# Fitting a helical minibinder to a hydrophobic surface

How can a small protein grip a surface that offers few side chains for hydrogen bonds or salt bridges? That is the problem at this site on a polyketide cyclase/dehydrase/lipid transport protein from Streptosporangiales, where methionines and other nonpolar residues are spread across loops, strands and a helical stretch.

Target sequence: MHQVRTENHISASPEQVWKILCDFDAYGEWNPLVPRMRGTAVVGSRLTLPTAMWPGGRVFMPMRAIVEEATAPRRLAWRTTLLARGVGSSVHDFVLSPDAERGGTHLLHRETVTGAIAPMMWSMLRRFEPVFEQLNQALKRRAEGSA

The starting design is a minibinder of 64 residues with two helices.

Starting sequence: EKKELEELLEQFKKFEKMYKEAYKSAKDPKKKRKALLAYLVVKLMYRWTKKKLEEEIKKEEAKQ

All structures and binding effects here are computed by a model, and none is measured. Each trial makes one edit to the baseline, meaning the best design so far.

## 1. L8E

What happens when L8E puts a negative charge on binder helix 1?

Prediction: The variant binds far worse, and the baseline stands. Binder L8 rests against target M53, W54 and V59, whereas with glutamate the model cannot place the binder reliably. A likely reason is the cost of stripping water from a carboxylate among nonpolar neighbours.

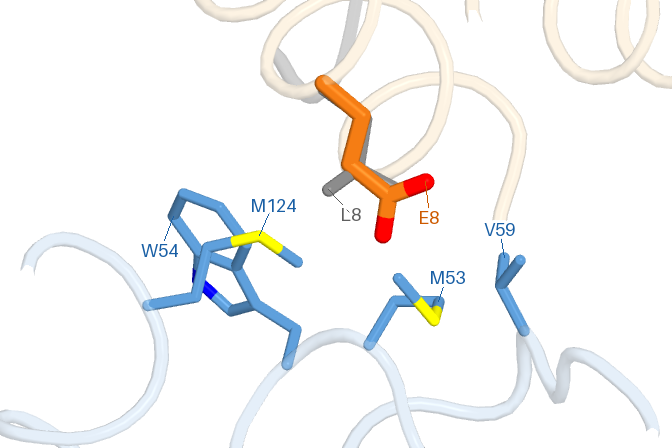
L8E is overlaid on the earlier pose, with the old side chain gray, the new one orange, and target M53, W54, V59 and M124 blue. In every panel, a dashed line is a polar contact in that particular model; the text counts only contacts that most of the models share.

## 2. Y19G

What does removing a helix 1 side chain with Y19G do?

Prediction: Affinity is expected to decrease, so tyrosine stays. Binder Y19 lies against target A116 and I117 and hydrogen bonds to the A116 backbone, while glycine makes no lasting contact. Binder F15 also shifts from target P119 and S123 to M124. Both the missing anchor and glycine's weak preference for helices may contribute.

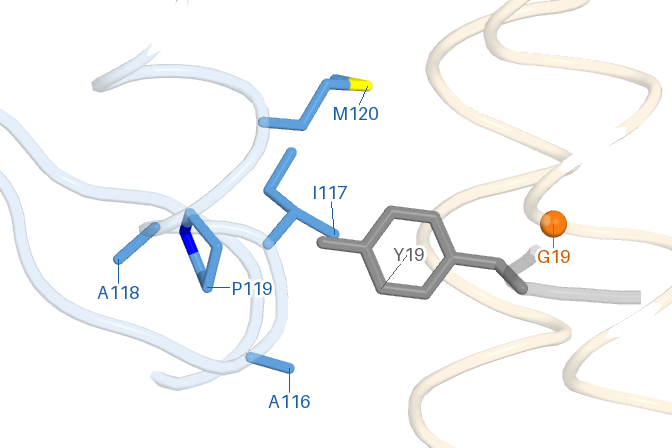
Y19G is shown beside target residues A116 through M120.

## 3. A38M

How does a longer side chain on helix 2, A38M, fare?

Prediction: Computed affinity decreases sharply, and the edit is dropped. Binder A38 only grazes target V87, A116 and I117, and the methionine variant has no dependable bound arrangement. Light contact need not mean spare room: alanine may be what lets the helix approach closely.

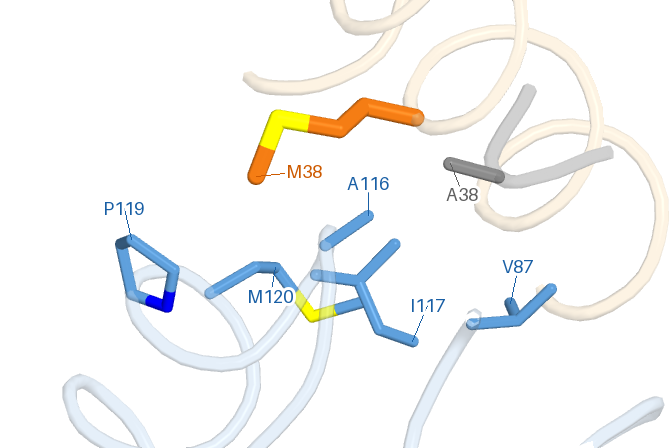
A38M appears with target V87, A116, I117, P119 and M120.

## 4. W48F

What follows when W48F trades one aromatic ring for another on helix 2?

Prediction: The design is expected to bind better, and W48F enters the baseline. Tryptophan touches target V59 and M61, while phenylalanine keeps M61 and exchanges V59 for M53. Elsewhere, binder E1 and L5 gain target W54, and binder E4 loses its contacts with target G57, R58 and V59. The smaller ring may let the whole binder settle more favorably.

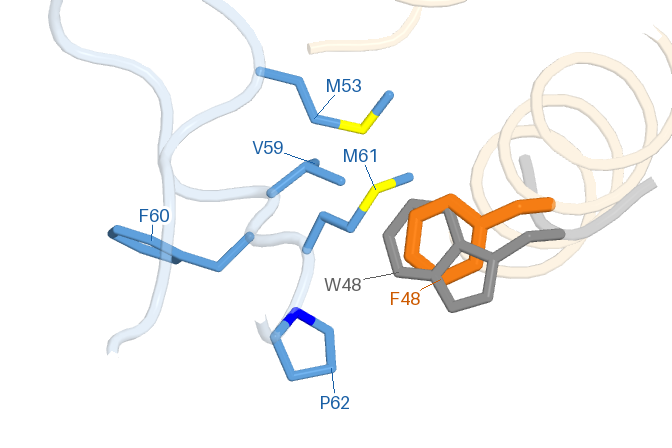
W48F is drawn with target M53 and V59 through P62.

## 5. F15M

How does helix 1 respond to F15M, which replaces a ring with a flexible chain?

Prediction: Modelled binding is far worse, so phenylalanine remains. Binder F15 spans target P119, M120 and S123, but methionine reaches only M120, and binder F12 loses that same target residue. Methionine is still hydrophobic, which suggests that the ring's broad, rigid shape matters.

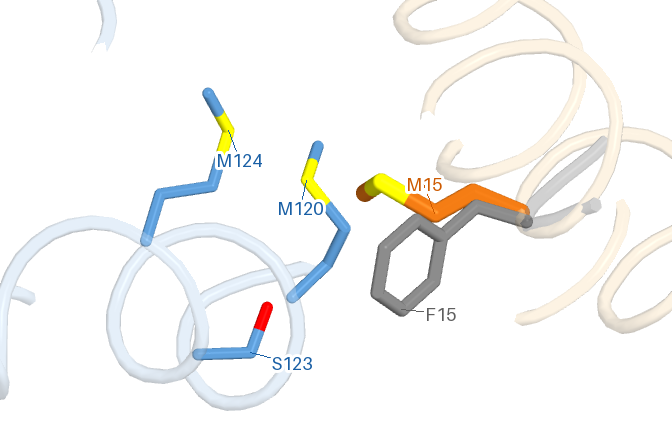
F15M is shown near target M120, S123 and M124, with the old binder overlaid on the new pose.

## 6. F48N

What if F48N places a small polar amide on helix 2?

Prediction: Computed affinity decreases, and the baseline keeps F48. The ring's contacts with target M53 and M61 disappear, and asparagine finds no stable partner. Taken with W48F, this suggests that shrinking the side chain helps only while enough nonpolar surface remains to reach the methionines.

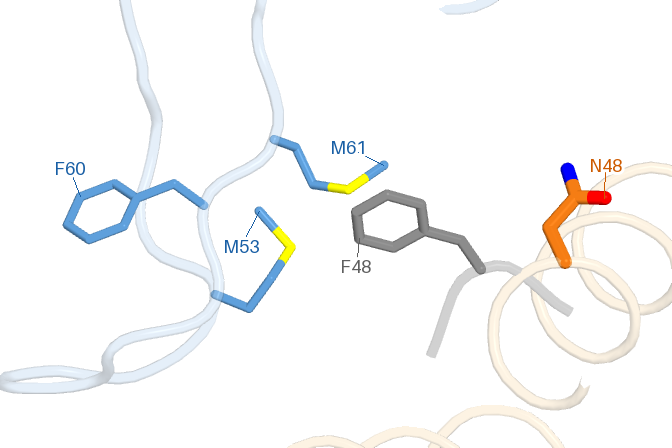
F48N appears beside target M53, F60 and M61.

## 7. K34L

What comes of removing a positive charge from helix 2 with K34L?

Prediction: Modelled affinity increases, and K34L is carried forward with W48F. Lysine contacts target G86 and A116, while leucine in this comparison retains just G86, so added contact does not explain the gain. Leucine may be easier to shield from water beside these uncharged loop residues.

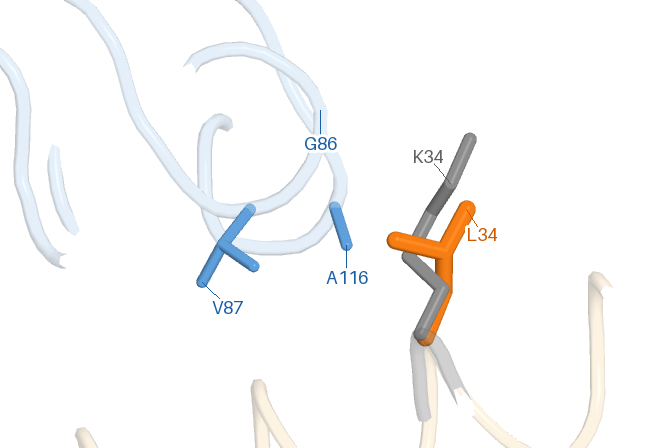
K34L is drawn with target G86, V87 and A116.

## 8. E4K

Does the charge reversal E4K on helix 1 make a difference?

Prediction: Computed affinity is essentially unchanged, and E4 stays. Either side chain lies against target W54, though lysine also comes near the like charge of target R127. Binder F48 gains target P62 as binder M45 loses target M124. These changes may be minor, or may cancel.

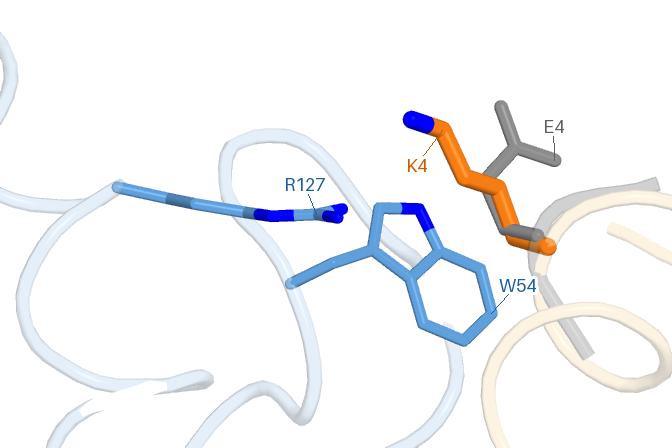
E4K is shown with target W54 and R127.

## 9. E1R

What about reversing the charge at the binder's N terminus with E1R?

Prediction: The variant is expected to bind far worse and is set aside. Binder E1, in a loop, only brushes target W54 and R58. Arginine makes fuller contact with W54 but brings positive charge close to R58, and repulsion plausibly outweighs the extra packing.

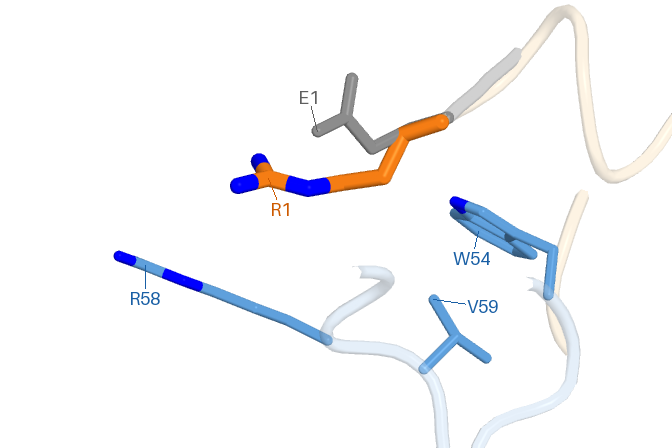
E1R appears with target W54, R58 and V59.

## 10. F15Y

What does adding a hydroxyl to a helix 1 ring, F15Y, do?

Prediction: Modelled binding is about the same, so the baseline holds. Tyrosine keeps target P119 and M120 but gives up S123, while binder M45 picks up target M120. The hydroxyl seems tolerated, and the S123 contact appears dispensable when the ring is preserved.

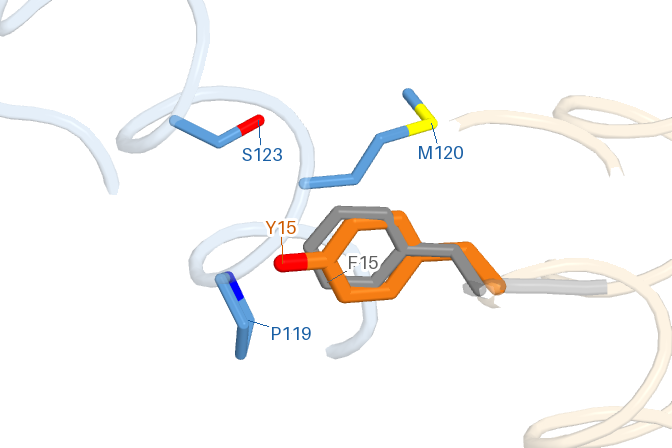
F15Y is drawn beside target P119, M120 and S123.

## 11. F15L

And if F15L puts a branched aliphatic group at that position?

Prediction: Computed affinity decreases steeply, and F15 is retained. Leucine touches target P119 and M120, just as tyrosine does. However, binder F12 loses target M53, binder Y19 loses target I117, and binder F48 loses target M61. With methionine also faring poorly, the inference is that an aromatic ring here helps seat the wider interface.

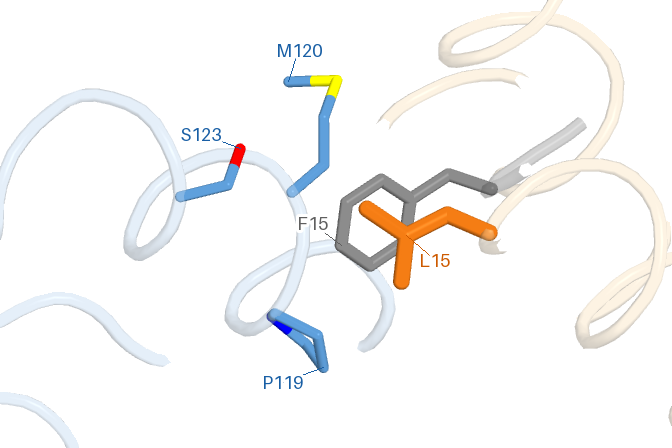
F15L is shown against target P119, M120 and S123.

## 12. K52N

How does K52N, a shorter and neutral side chain on helix 2, compare?

Prediction: Expected affinity holds roughly level, and the edit is not adopted. Both lysine and asparagine lie against target V59. That contact apparently requires neither the positive charge nor lysine's full length.

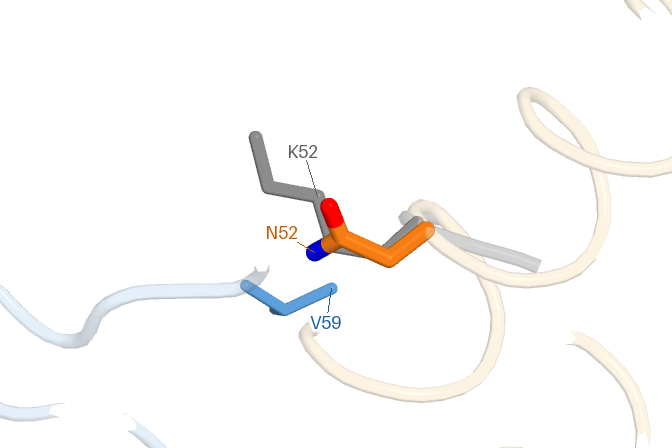
K52N appears next to target V59.

## 13. A38M

What does A38M do now that the baseline carries W48F+K34L?

Prediction: Once again, modelled binding is far worse, and alanine stays. Its glancing contacts with target V87, A116 and I117 give way to a complex whose arrangement is uncertain. The same result in two backgrounds strengthens the inference that space here is tight.

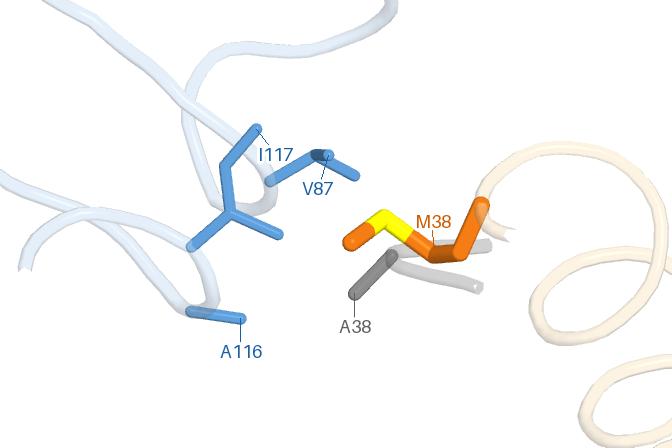
A38M is drawn with target V87, A116 and I117.

## 14. K52R

What happens when K52R keeps a charge on helix 2 but changes its shape?

Prediction: The design is computed to bind worse, so lysine remains. Arginine touches target V59, as lysine and asparagine do, leaving the loss unexplained by contacts. Its bulkier guanidinium group could be harder to accommodate, but that is conjecture.

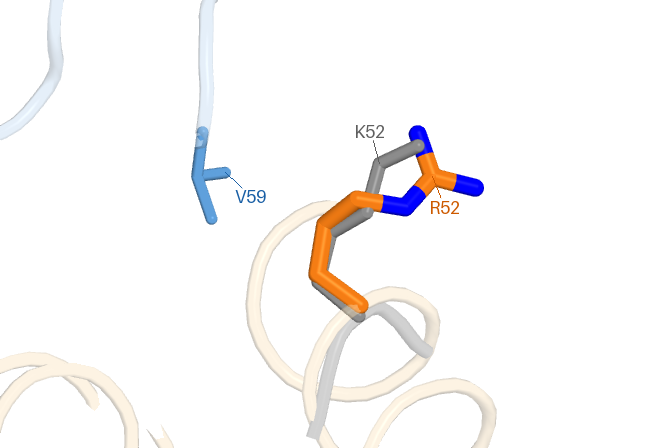
K52R is shown beside target V59.

## 15. E1K

How does lysine fare at the binder's N terminus, in E1K?

Prediction: There is a large decrease in modelled affinity, and E1 stays. Glutamate skims target W54 and R58, and lysine skims target R58 and V59, so packing says little. Since both positive replacements fare badly, losing a favorable charge near target R58 is a plausible common cause.

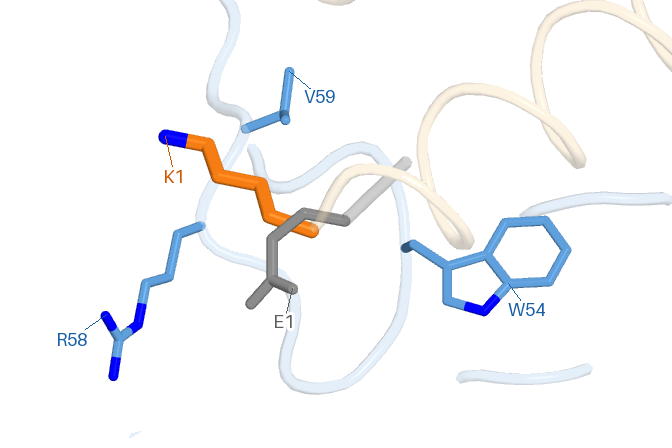
E1K appears with target W54, R58 and V59.

## 16. M45F

What results when M45F swaps a flexible chain on helix 2 for a ring?

Prediction: Computed affinity increases, and M45F joins the baseline. Methionine contacts target M61 and M124, whereas phenylalanine reaches target M61, L82 and M120. Binder V41 also gains target L82 and I117, and binder F48 gains target P62. The ring probably fills the nonpolar space between the target's strands and helix more completely.

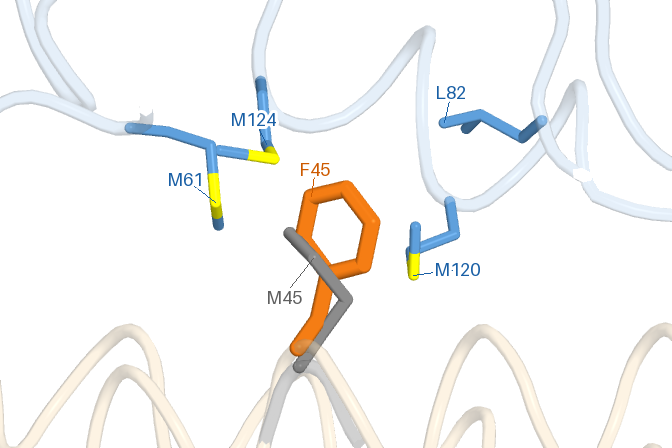
M45F is drawn among target M61, L82, M120 and M124.

## 17. V41Y

What does a ring do one helical turn earlier, in V41Y?

Prediction: The variant is expected to bind worse, and valine is kept. Tyrosine meets the same target residues, L82, L83 and I117, but its neighbours lose ground: binder L37, F45 and F48 part from target L83, L82 and P62, respectively. The larger side chain may prop helix 2 away from the surface.

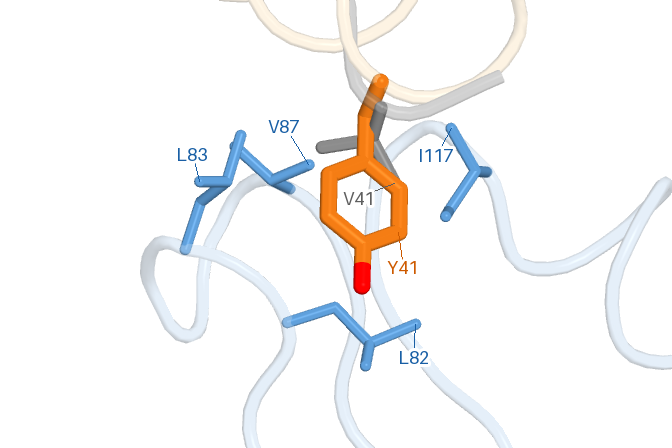
V41Y is shown with target L82, L83, V87 and I117.

## What does this target want from a binder?

The best design overall is W48F+K34L+M45F. It is predicted to bind far better than the starting design, and its interface is modelled with confidence.

Final sequence: EKKELEELLEQFKKFEKMYKEAYKSAKDPKKKRLALLAYLVVKLFYRFTKKKLEEEIKKEEAKQ

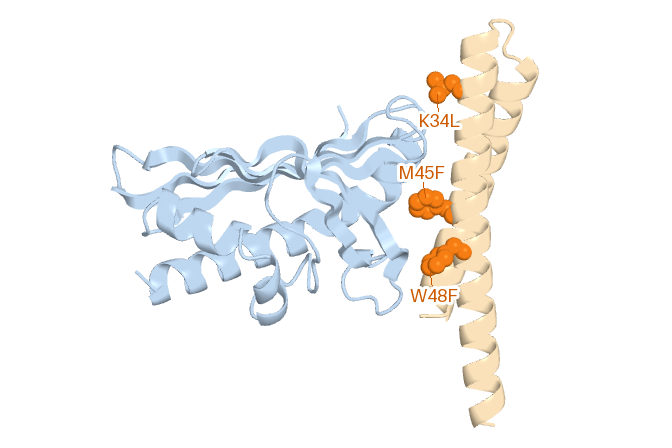
The final complex has the target in pale blue and the binder in pale orange, with the side chains from W48F+K34L+M45F as orange spheres.

The predictions favor a hydrophobic face across both binder helices, with side chains sized for each position. On helix 1, that means a nonpolar L8 against target M53 and W54, an aromatic ring at position 15 over target P119 and M120, and Y19 hydrogen bonding to the backbone of target A116. On helix 2, they favor leucine at 34 beside target G86, a small residue at 38, compact valine at 41, and phenylalanines at 45 and 48 around target M61. At the edge, they prefer binder E1, which in the final model hydrogen bonds to the backbone of target R58. Binder L5, F12, L37 and V42 also make nonpolar contacts, though no trial tests them.

The predictions argue against negative charge at binder position 8, positive charge at 1, methionine or leucine at 15, glycine at 19, a small polar group at 48, and added bulk at 38 or 41. There is more freedom at position 4, which tolerates lysine, and at 52, where asparagine is tolerated but arginine is disfavored.